A protein surface where a strand lies beside helices poses a mixed chemical problem. The strand offers backbone groups for hydrogen bonding, while the side chains around it alternate between greasy and charged, and any polar group that a binder takes away from water needs a new partner. Our site of this kind belonged to a type II toxin-antitoxin RelE/ParE family toxin from Haloarcula, and our binder was a nanobody. Every structure and binding outcome here was computed, not measured.

The target sequence: MADVLLAESATDELASFQPDIEQRIRDKLKQAGENPDHYLERLQGRETFKLKIGREYRAEIDWDKNEPVLRVLRIGHRDGFYDS

The starting nanobody: QLQLQESGPGLVKPSETLSLTCTVSGGSINGRYSYWGWIRQPPGKGLEWIGHIDNGGTTYYNPSLENRVTISVDTSKNQFSLKLSSVTAADTAVYYCARFAFRLLGSRRGEVDYRGQGTLVTVSS

Backbone model:
């Protein structure tokens, strides 16, 4: 079980979703903290991990396995999420 | 760029109240998913968490200090404050205001995202 922290870079993103989508994202992030190995997939070519949130949304996560902690770096719609 | 600046007296007499203000610029104190608060570092010691306040006004205080600490927010001035009552020489420290990362899950205190440069407060007669 890992703590889940929302990095400053992701705060406006999470706050911008409609309430039901925002709640679904929060619930999935908590679920990932309870079982990181099950939900997180390492991004090829990066030190960070991906979390799928339904079919439409993604989060990029810095997973510090030593604490342990998940630092949520950004949240967005899957289309264009990896373009930056 | 978000910036935090401490202000207040650098010298406080024993038994009186230490009072500091943090002015936030480059961002709004009203944002969701953030905590604002204070840490301190006594001479020769590590950093000590004092407390923080969330967007909804709920306060979280270090249990060792909680009966003496008040943290409050003035949104109209984009500021937050610390009052620490009944101070002694043990309260001499560098005080920092800070933004803490929002915790969605876990019992651990959030980590500091941004902090000010710090201000020395000496408790002395």
């Amino acid at each position: 079980m890992a703590d889940v922290l929302l990095a400053e870079s992701a705060t406006d993103e999470l706050a911008s979703f409609q309430p039901d989508i925002e709640q679904r994202i929060r619930d999935k992030l908590k679920q990932a903290g309870e079982n990181p190995d099950h939900y997180l997939e390492r991004l090829q070519g990066r030190e960070t991990f991906k979390l799928k949130i339904g079919r439409e949304y993604r989060a990029e996560i810095d997973w510090d396995k030593n604490e342990p902690v998940l630092r949520v770096l950004r949240i967005g719609h899957r289309d264009g999420f990896y373009d930056s | 760029q978000l910036q935090l600046q401490e202000s207040g007296p650098g010298l406080v007499k024993p038994s009186e109240t230490l009072s500091l203000t943090c002015t936030v610029s480059g961002g709004s104190i009203n944002g969701r998913y953030s905590y604002w608060g204070w840490i301190r570092q006594p001479p020769g010691k590590g950093l000590e968490w004092i407390g923080h306040i969330d967007n909804g006004g709920t306060t979280y205080y270090n249990p060792s200090l909680e009966n003496r600490v008040t943290i409050s927010v003035d949104t109209s001035k984009n500021q937050f404050s610390l009052k620490l009552s009944s101070v002694t020489a043990a309260d001499t420290a560098v005080y920092y205001c800070a933004r803490f990362a929002f915790r969605l899950l876990g019992s651990r205190r959030g980590e500091v995202d941004y902090r000010g440069q710090g201000t020395l407060v000496t408790v002395s007669s």

Numbering runs sequentially along each chain, not by an antibody scheme. In the starting model, the nanobody's CDR3 loop ran along the target strand from Asp3 to Leu6, while CDR1 lay against the helices. Each candidate was made from the working design, meaning the best one so far.

## Candidate 1

We begin with R32L+R99S+R108N. In CDR1, Arg32 had touched target Ala15 and formed a salt bridge with Glu22. In CDR3, Arg99 had rested against target Glu8, and Arg108 had paired with target Asp3 and Glu67. The combination was predicted to be severely damaging. No reliable binding arrangement emerged, perhaps because three positive charges had vanished from beside acidic partners.

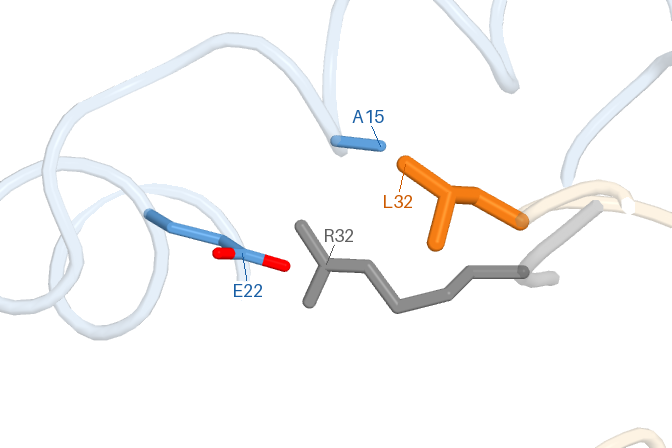
R32L overlaid on the earlier pose, with the old side chain gray, the new one orange, and target Ala15 and Glu22 blue. Dashes in these pictures mark polar contacts in a single prediction; the text counts only contacts that most of the models share.

## Candidate 2

F102Y added a hydroxyl to a CDR3 residue that lay against target Leu6 and hydrogen-bonded to it, backbone to backbone. This candidate was superior by the score and became the working design. Tyr102 kept the backbone bond but lost the packing, so the contacts did not explain the gain.

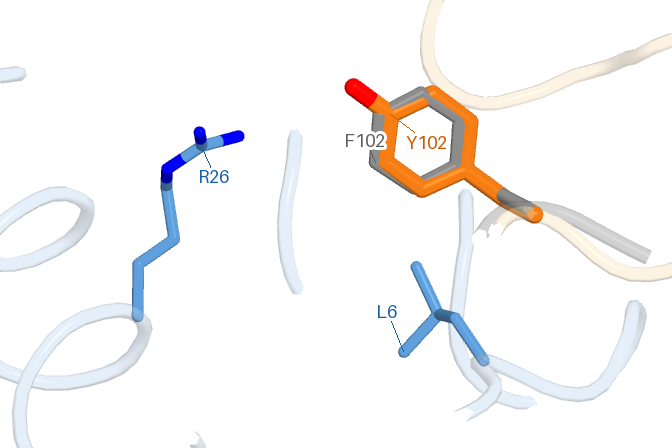
F102Y beside target Leu6 and Arg26.

## Candidate 3

Next came R99H+L104Y+R108Y. Besides the arginines facing target Glu8, Asp3 and Glu67, it replaced Leu104, which bonded to the backbone of target Val4 and nestled among Val4, Arg26 and Leu29. By the score, it was far inferior. The nanobody could not be placed with confidence; crowding by Tyr104 and lost charge pairing were both plausible causes.

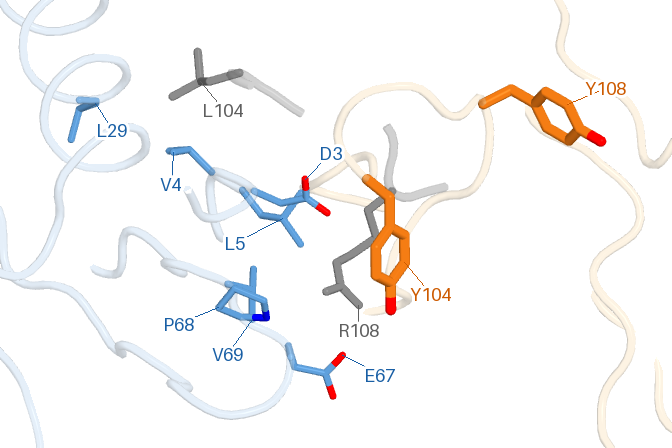
L104Y and R108Y overlaid on the earlier pose, near target Asp3, Val4, Leu29 and Glu67.

## Candidate 4

R99K+Y102K+R108K put lysine at the positions that had met target Glu8, Leu6 and the Asp3–Glu67 pair, respectively. The prediction was of heavy damage, with no dependable pose. Both arginine positions stayed positive, so the cause may have been the missing ring at 102 or the loss of arginine's broad hydrogen-bonding tip.

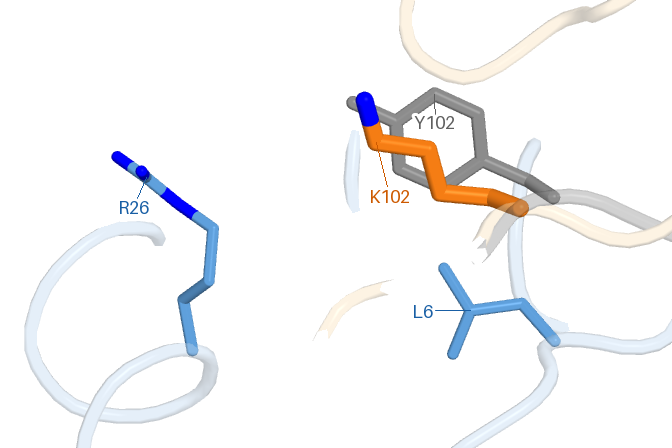
Y102K beside target Leu6 and Arg26.

## Candidate 5

In G31S+Y102F+D113L, Gly31 of CDR1 had no lasting contact, Tyr102 bonded to target Leu6, and Asp113 of CDR3 grazed target Leu6, Ala7 and Glu8. The candidate came out inferior by the score. Phe102 regained packing against target Leu6 as the binder's Tyr33 lost it, and Leu113 met target Glu8. Undoing the earlier tyrosine edit probably contributed.

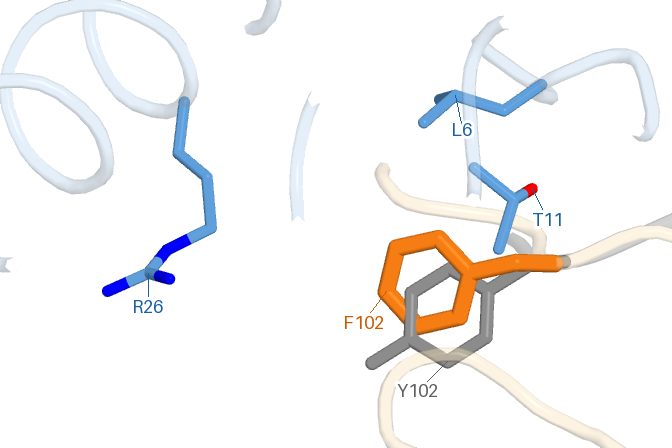
Y102F with target Leu6, Thr11 and Arg26.

## Candidate 6

A101L enlarged a CDR3 alanine that sat against target Leu5. It was predicted to be damaging. Leu101 only brushed target Leu5, Leu6 and Ala7, while in CDR1, Arg32 let go of target Ala15 and Tyr33 of target Leu6. The binder's Asp113 also came close to the like-charged target Glu8. In this background, the extra bulk seemed to shift the fit.

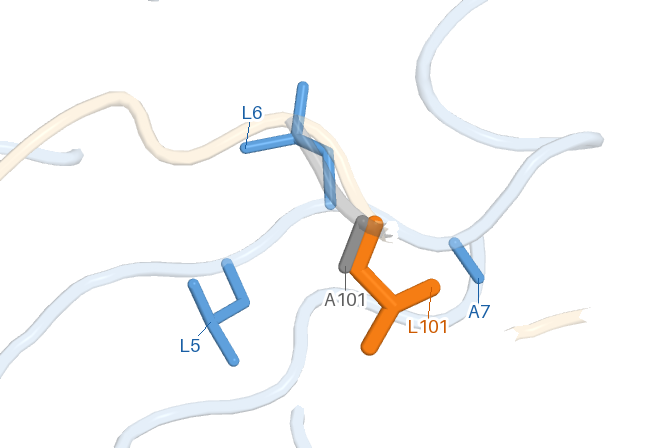
A101L with target Leu5, Leu6 and Ala7.

## Candidate 7

R32G+R103Y+S107T spanned both loops. Arg32 had engaged target Ala15 and Glu22; in CDR3, Arg103 had leaned on target Leu5, and the backbone of Ser107 had bonded to target Asp3. The score placed this candidate far below the working design. With no trustworthy pose, the blame could not be divided, although glycine necessarily gave up the salt bridge.

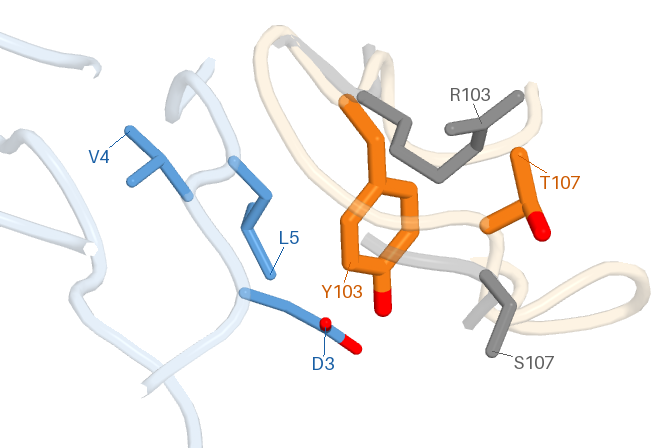
R103Y and S107T along target Asp3, Val4 and Leu5.

## Candidate 8

R32M changed only the arginine facing target Ala15 and Glu22, keeping a long, flexible side chain without its charge. This was predicted to be strongly damaging, and the complex became uncertain. The charge pair was the likely missing ingredient, consistent with the candidates that carried leucine or glycine here.

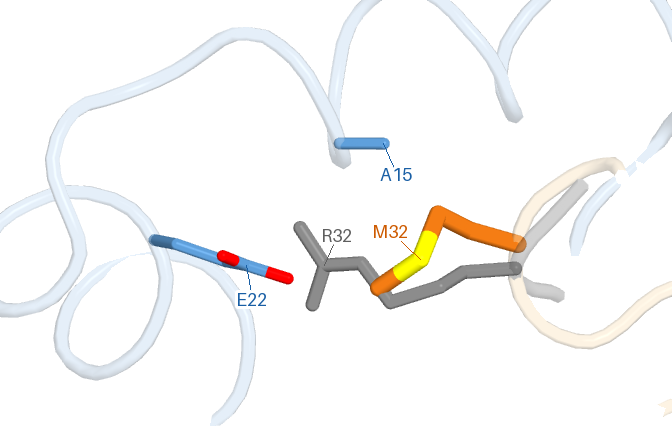
R32M overlaid on the earlier pose, near target Ala15 and Glu22.

## Candidate 9

Now consider S34V+R99Y+D113E. Ser34 in CDR1 had no stable contact, Arg99 lay against target Glu8, and Asp113 skimmed target Leu6 through Glu8. The set was predicted to be advantageous, and all three edits were carried forward.

Val34 stayed off the target, and Tyr99 preserved the packing on target Glu8. Glu113 settled against target Ala7 and Glu8 and hydrogen-bonded to the latter's backbone. Its extra methylene may have supplied the reach, though no edit was isolated. Meanwhile, Arg32 lost target Ala15 and Tyr33 stopped packing against target Glu22, suggesting that those contacts were dispensable.

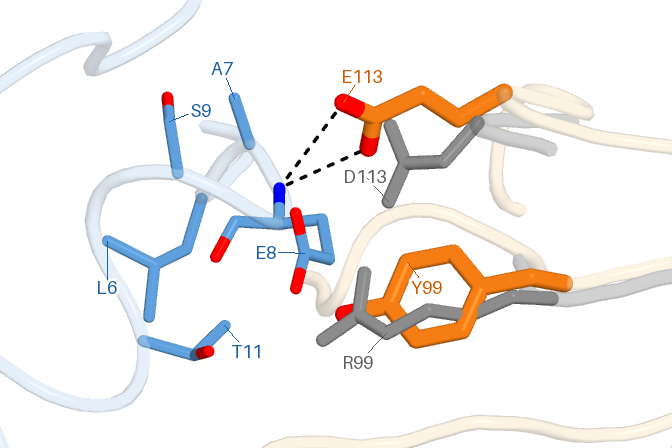
D113E and R99Y near target Leu6, Ala7, Glu8 and Thr11.

## Candidate 10

Y102A+L104F+E111L altered the backbone partners of target Leu6 and Val4, along with CDR3's Glu111, which touched target Leu5 and formed a salt bridge with Arg71. It proved far inferior by the score, and no convincing complex was found. A missing ring, added bulk or a broken charge pair could each have been responsible.

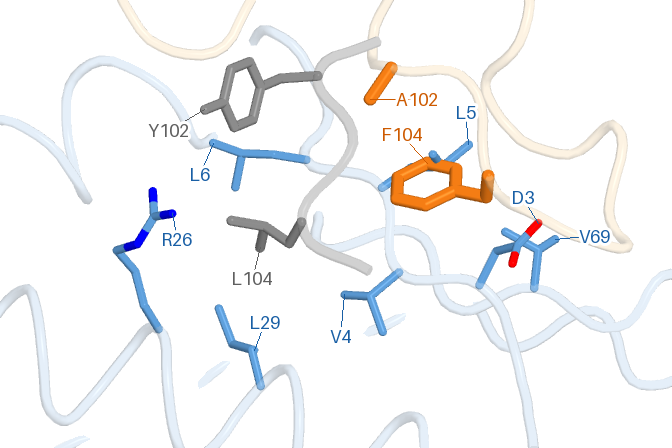
L104F and Y102A overlaid on the earlier pose, near target Val4, Leu6, Arg26 and Leu29.

## Candidate 11

Y102L, alone, replaced the tyrosine whose backbone bonded to target Leu6. The predicted damage was large, leaving the pose unresolved. Leucine has the same backbone groups, so the side chain evidently mattered; a flat aromatic ring may have helped hold the loop in shape.

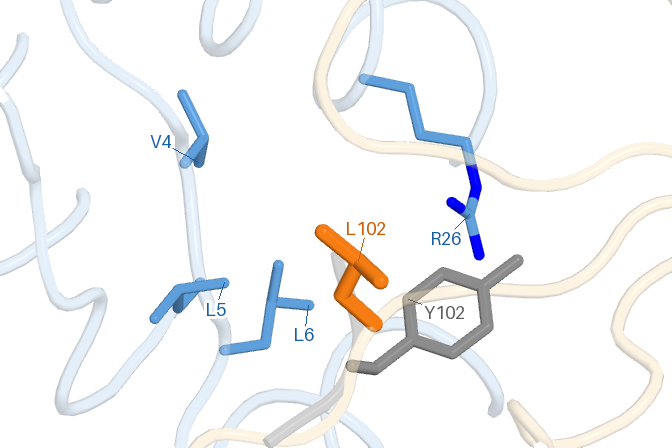
Y102L with target Val4, Leu5, Leu6 and Arg26.

## Candidate 12

G106S added a small side chain to a CDR3 glycine in only glancing contact with target Asp3. The result was greatly inferior by the score, with no reliable placement. So faint a contact hardly explained this. Glycine permits backbone angles that other residues resist, and the loop may have needed them to turn.

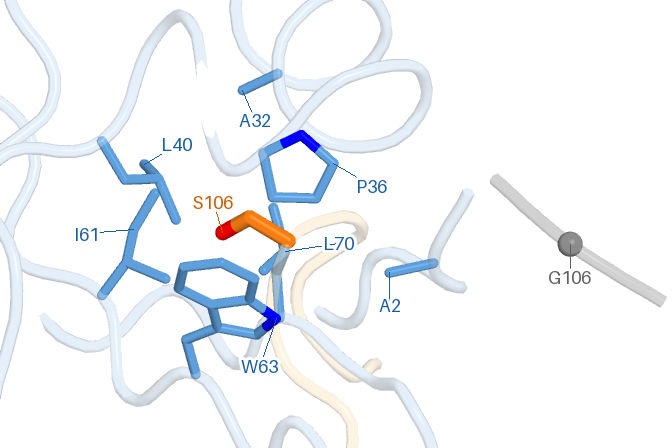
G106S overlaid on the earlier pose, with target residues including Ala2, Trp63 and Leu70.

## Candidate 13

Y33H shortened a CDR1 side chain that lay among target Leu6, Thr11, Leu14 and Ala15 and hydrogen-bonded to Glu22 and Arg26. It was predicted to be highly damaging. No credible pose remained, presumably because the smaller, more polar histidine could neither cover that patch nor reach both polar partners.

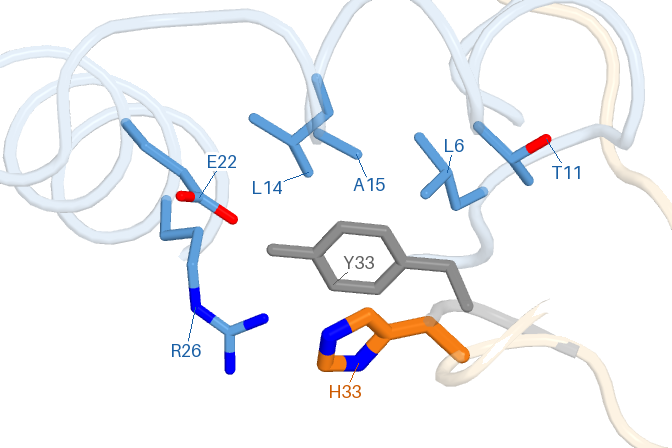
Y33H overlaid on the earlier pose, among target Leu6, Thr11, Leu14, Ala15, Glu22 and Arg26.

## Candidate 14

Then came N55D+A101L+L105S. Asn55 in CDR2 had no persistent contact, and Ala101 touched target Leu5. Leu105 in CDR3 bonded to the backbone of target Val4 and rested on Val4, Lys30 and Gly33. Superior by the score, this candidate became the working design.

Asp55 remained off the target. Ser105 gave up the packing but kept the backbone bond, and the backbones of Ser107 and Arg108 gained bonds to target Asp3. Leu101, damaging on its own earlier, now fitted against target Leu5, Ala7 and Arg71. Changes elsewhere in the loop, such as Ser105 or Glu113, may have let it settle.

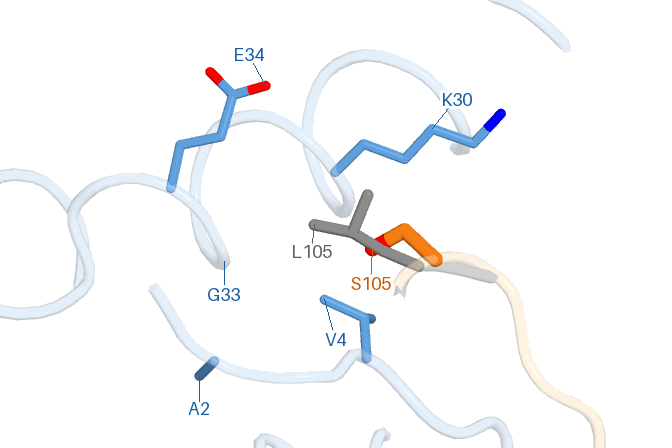
L105S near target Val4, Lys30 and Gly33.

## Candidate 15

T58I+Y99R+R103K changed Thr58, a CDR2 residue with no steady partner, Tyr99 against target Glu8, and Arg103 against target Leu5. Together they were predicted to be damaging. Ile58 found no partner, both packing contacts survived, and Arg99 even added a hydrogen bond to target Thr11, so the contacts left the decline unexplained.

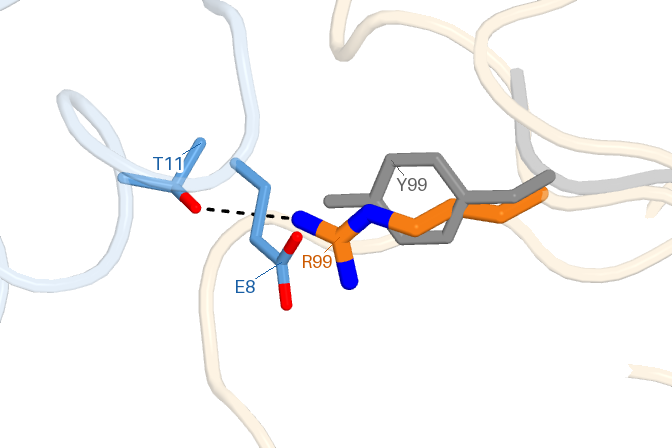
Y99R beside target Glu8 and Thr11.

## Candidate 16

R103K was then tried alone, at the position resting on target Leu5. It was predicted to be tolerated, scoring about the same, and the working design kept its arginine. Lys103 made the same contact, suggesting that either long side chain served and that the previous decline owed more to the other edits.

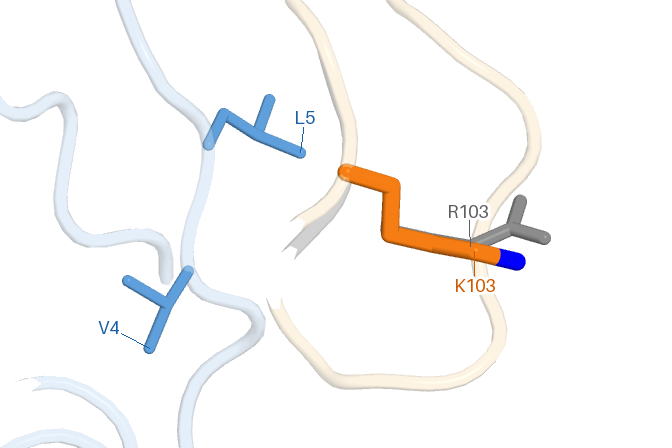
R103K beside target Val4 and Leu5.

## Candidate 17

N30S+Y99R+G110P replaced the tyrosine against target Glu8 and two residues without regular contacts, Asn30 in CDR1 and Gly110 in CDR3. The score judged it inferior. Arg99 again touched target Glu8 and bonded to Thr11, but Glu113 approached the negative charge of target Glu8, and Arg108 lost target Glu67. Proline may have distorted the loop, although Y99R, common to two inferior candidates, was also a suspect.

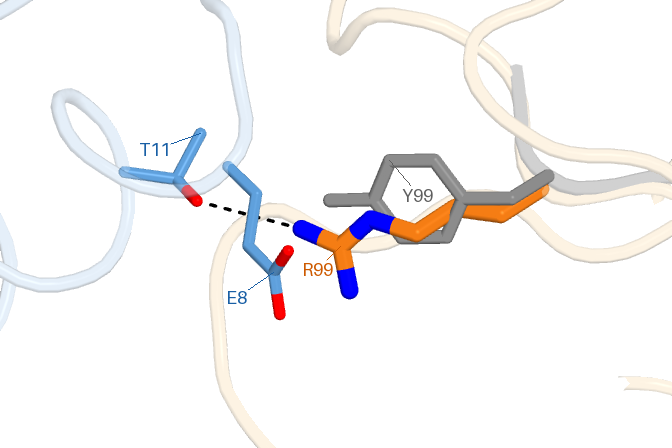
Y99R with target Glu8 and Thr11.

## What this target wants

The best design was candidate 14, far superior to the start by the score, with a confidently predicted interface. It carried S34V+N55D+R99Y+A101L+F102Y+L105S+D113E.

Its sequence: QLQLQESGPGLVKPSETLSLTCTVSGGSINGRYVYWGWIRQPPGKGLEWIGHIDDGGTTYYNPSLENRVTISVDTSKNQFSLKLSSVTAADTAVYYCAYFLYRLSGSRRGEVEYRGQGTLVTVSS

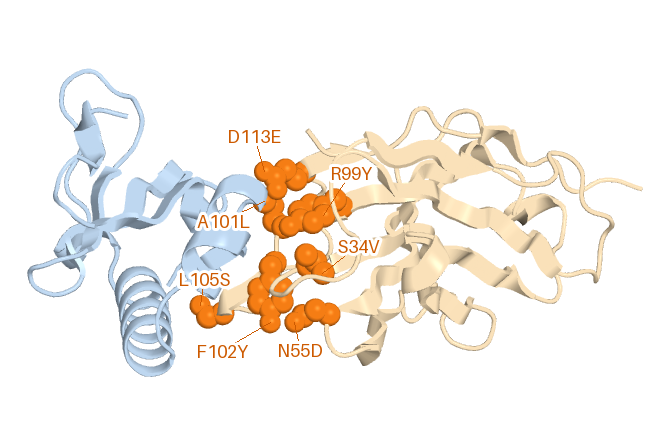
The final complex, with the target pale blue, the binder pale orange, and side chains that differ from the start as orange spheres.

The predictions favored a CDR3 whose backbone paired with the target strand, through position 102 at target Leu6 and positions 104 and 105 at target Val4. They preferred an aromatic ring at 102, tyrosine above phenylalanine, whereas serine could serve at 105. Leu104 sat among target Val4, Arg26 and Leu29; aromatic replacements fared badly, though only tested in combinations. Against the helices, the predictions favored tyrosine at binder position 33 and arginine at 32, facing target Glu22.

Around this core, the best model paired Arg108 with target Glu67 and Glu111 with target Arg71, and position 103 accepted arginine or lysine. Tyr99, Leu101 and Glu113 covered the target from Leu5 to Glu8, but each arrived with other edits, and the leucine's fit depended on its background.

The predictions argued against neutralizing the binder's Arg32, shrinking Tyr33, removing the ring at 102 or giving Gly106 a side chain. That glycine scarcely met the target, a reminder that the residues shaping a loop may matter as much as those making its contacts.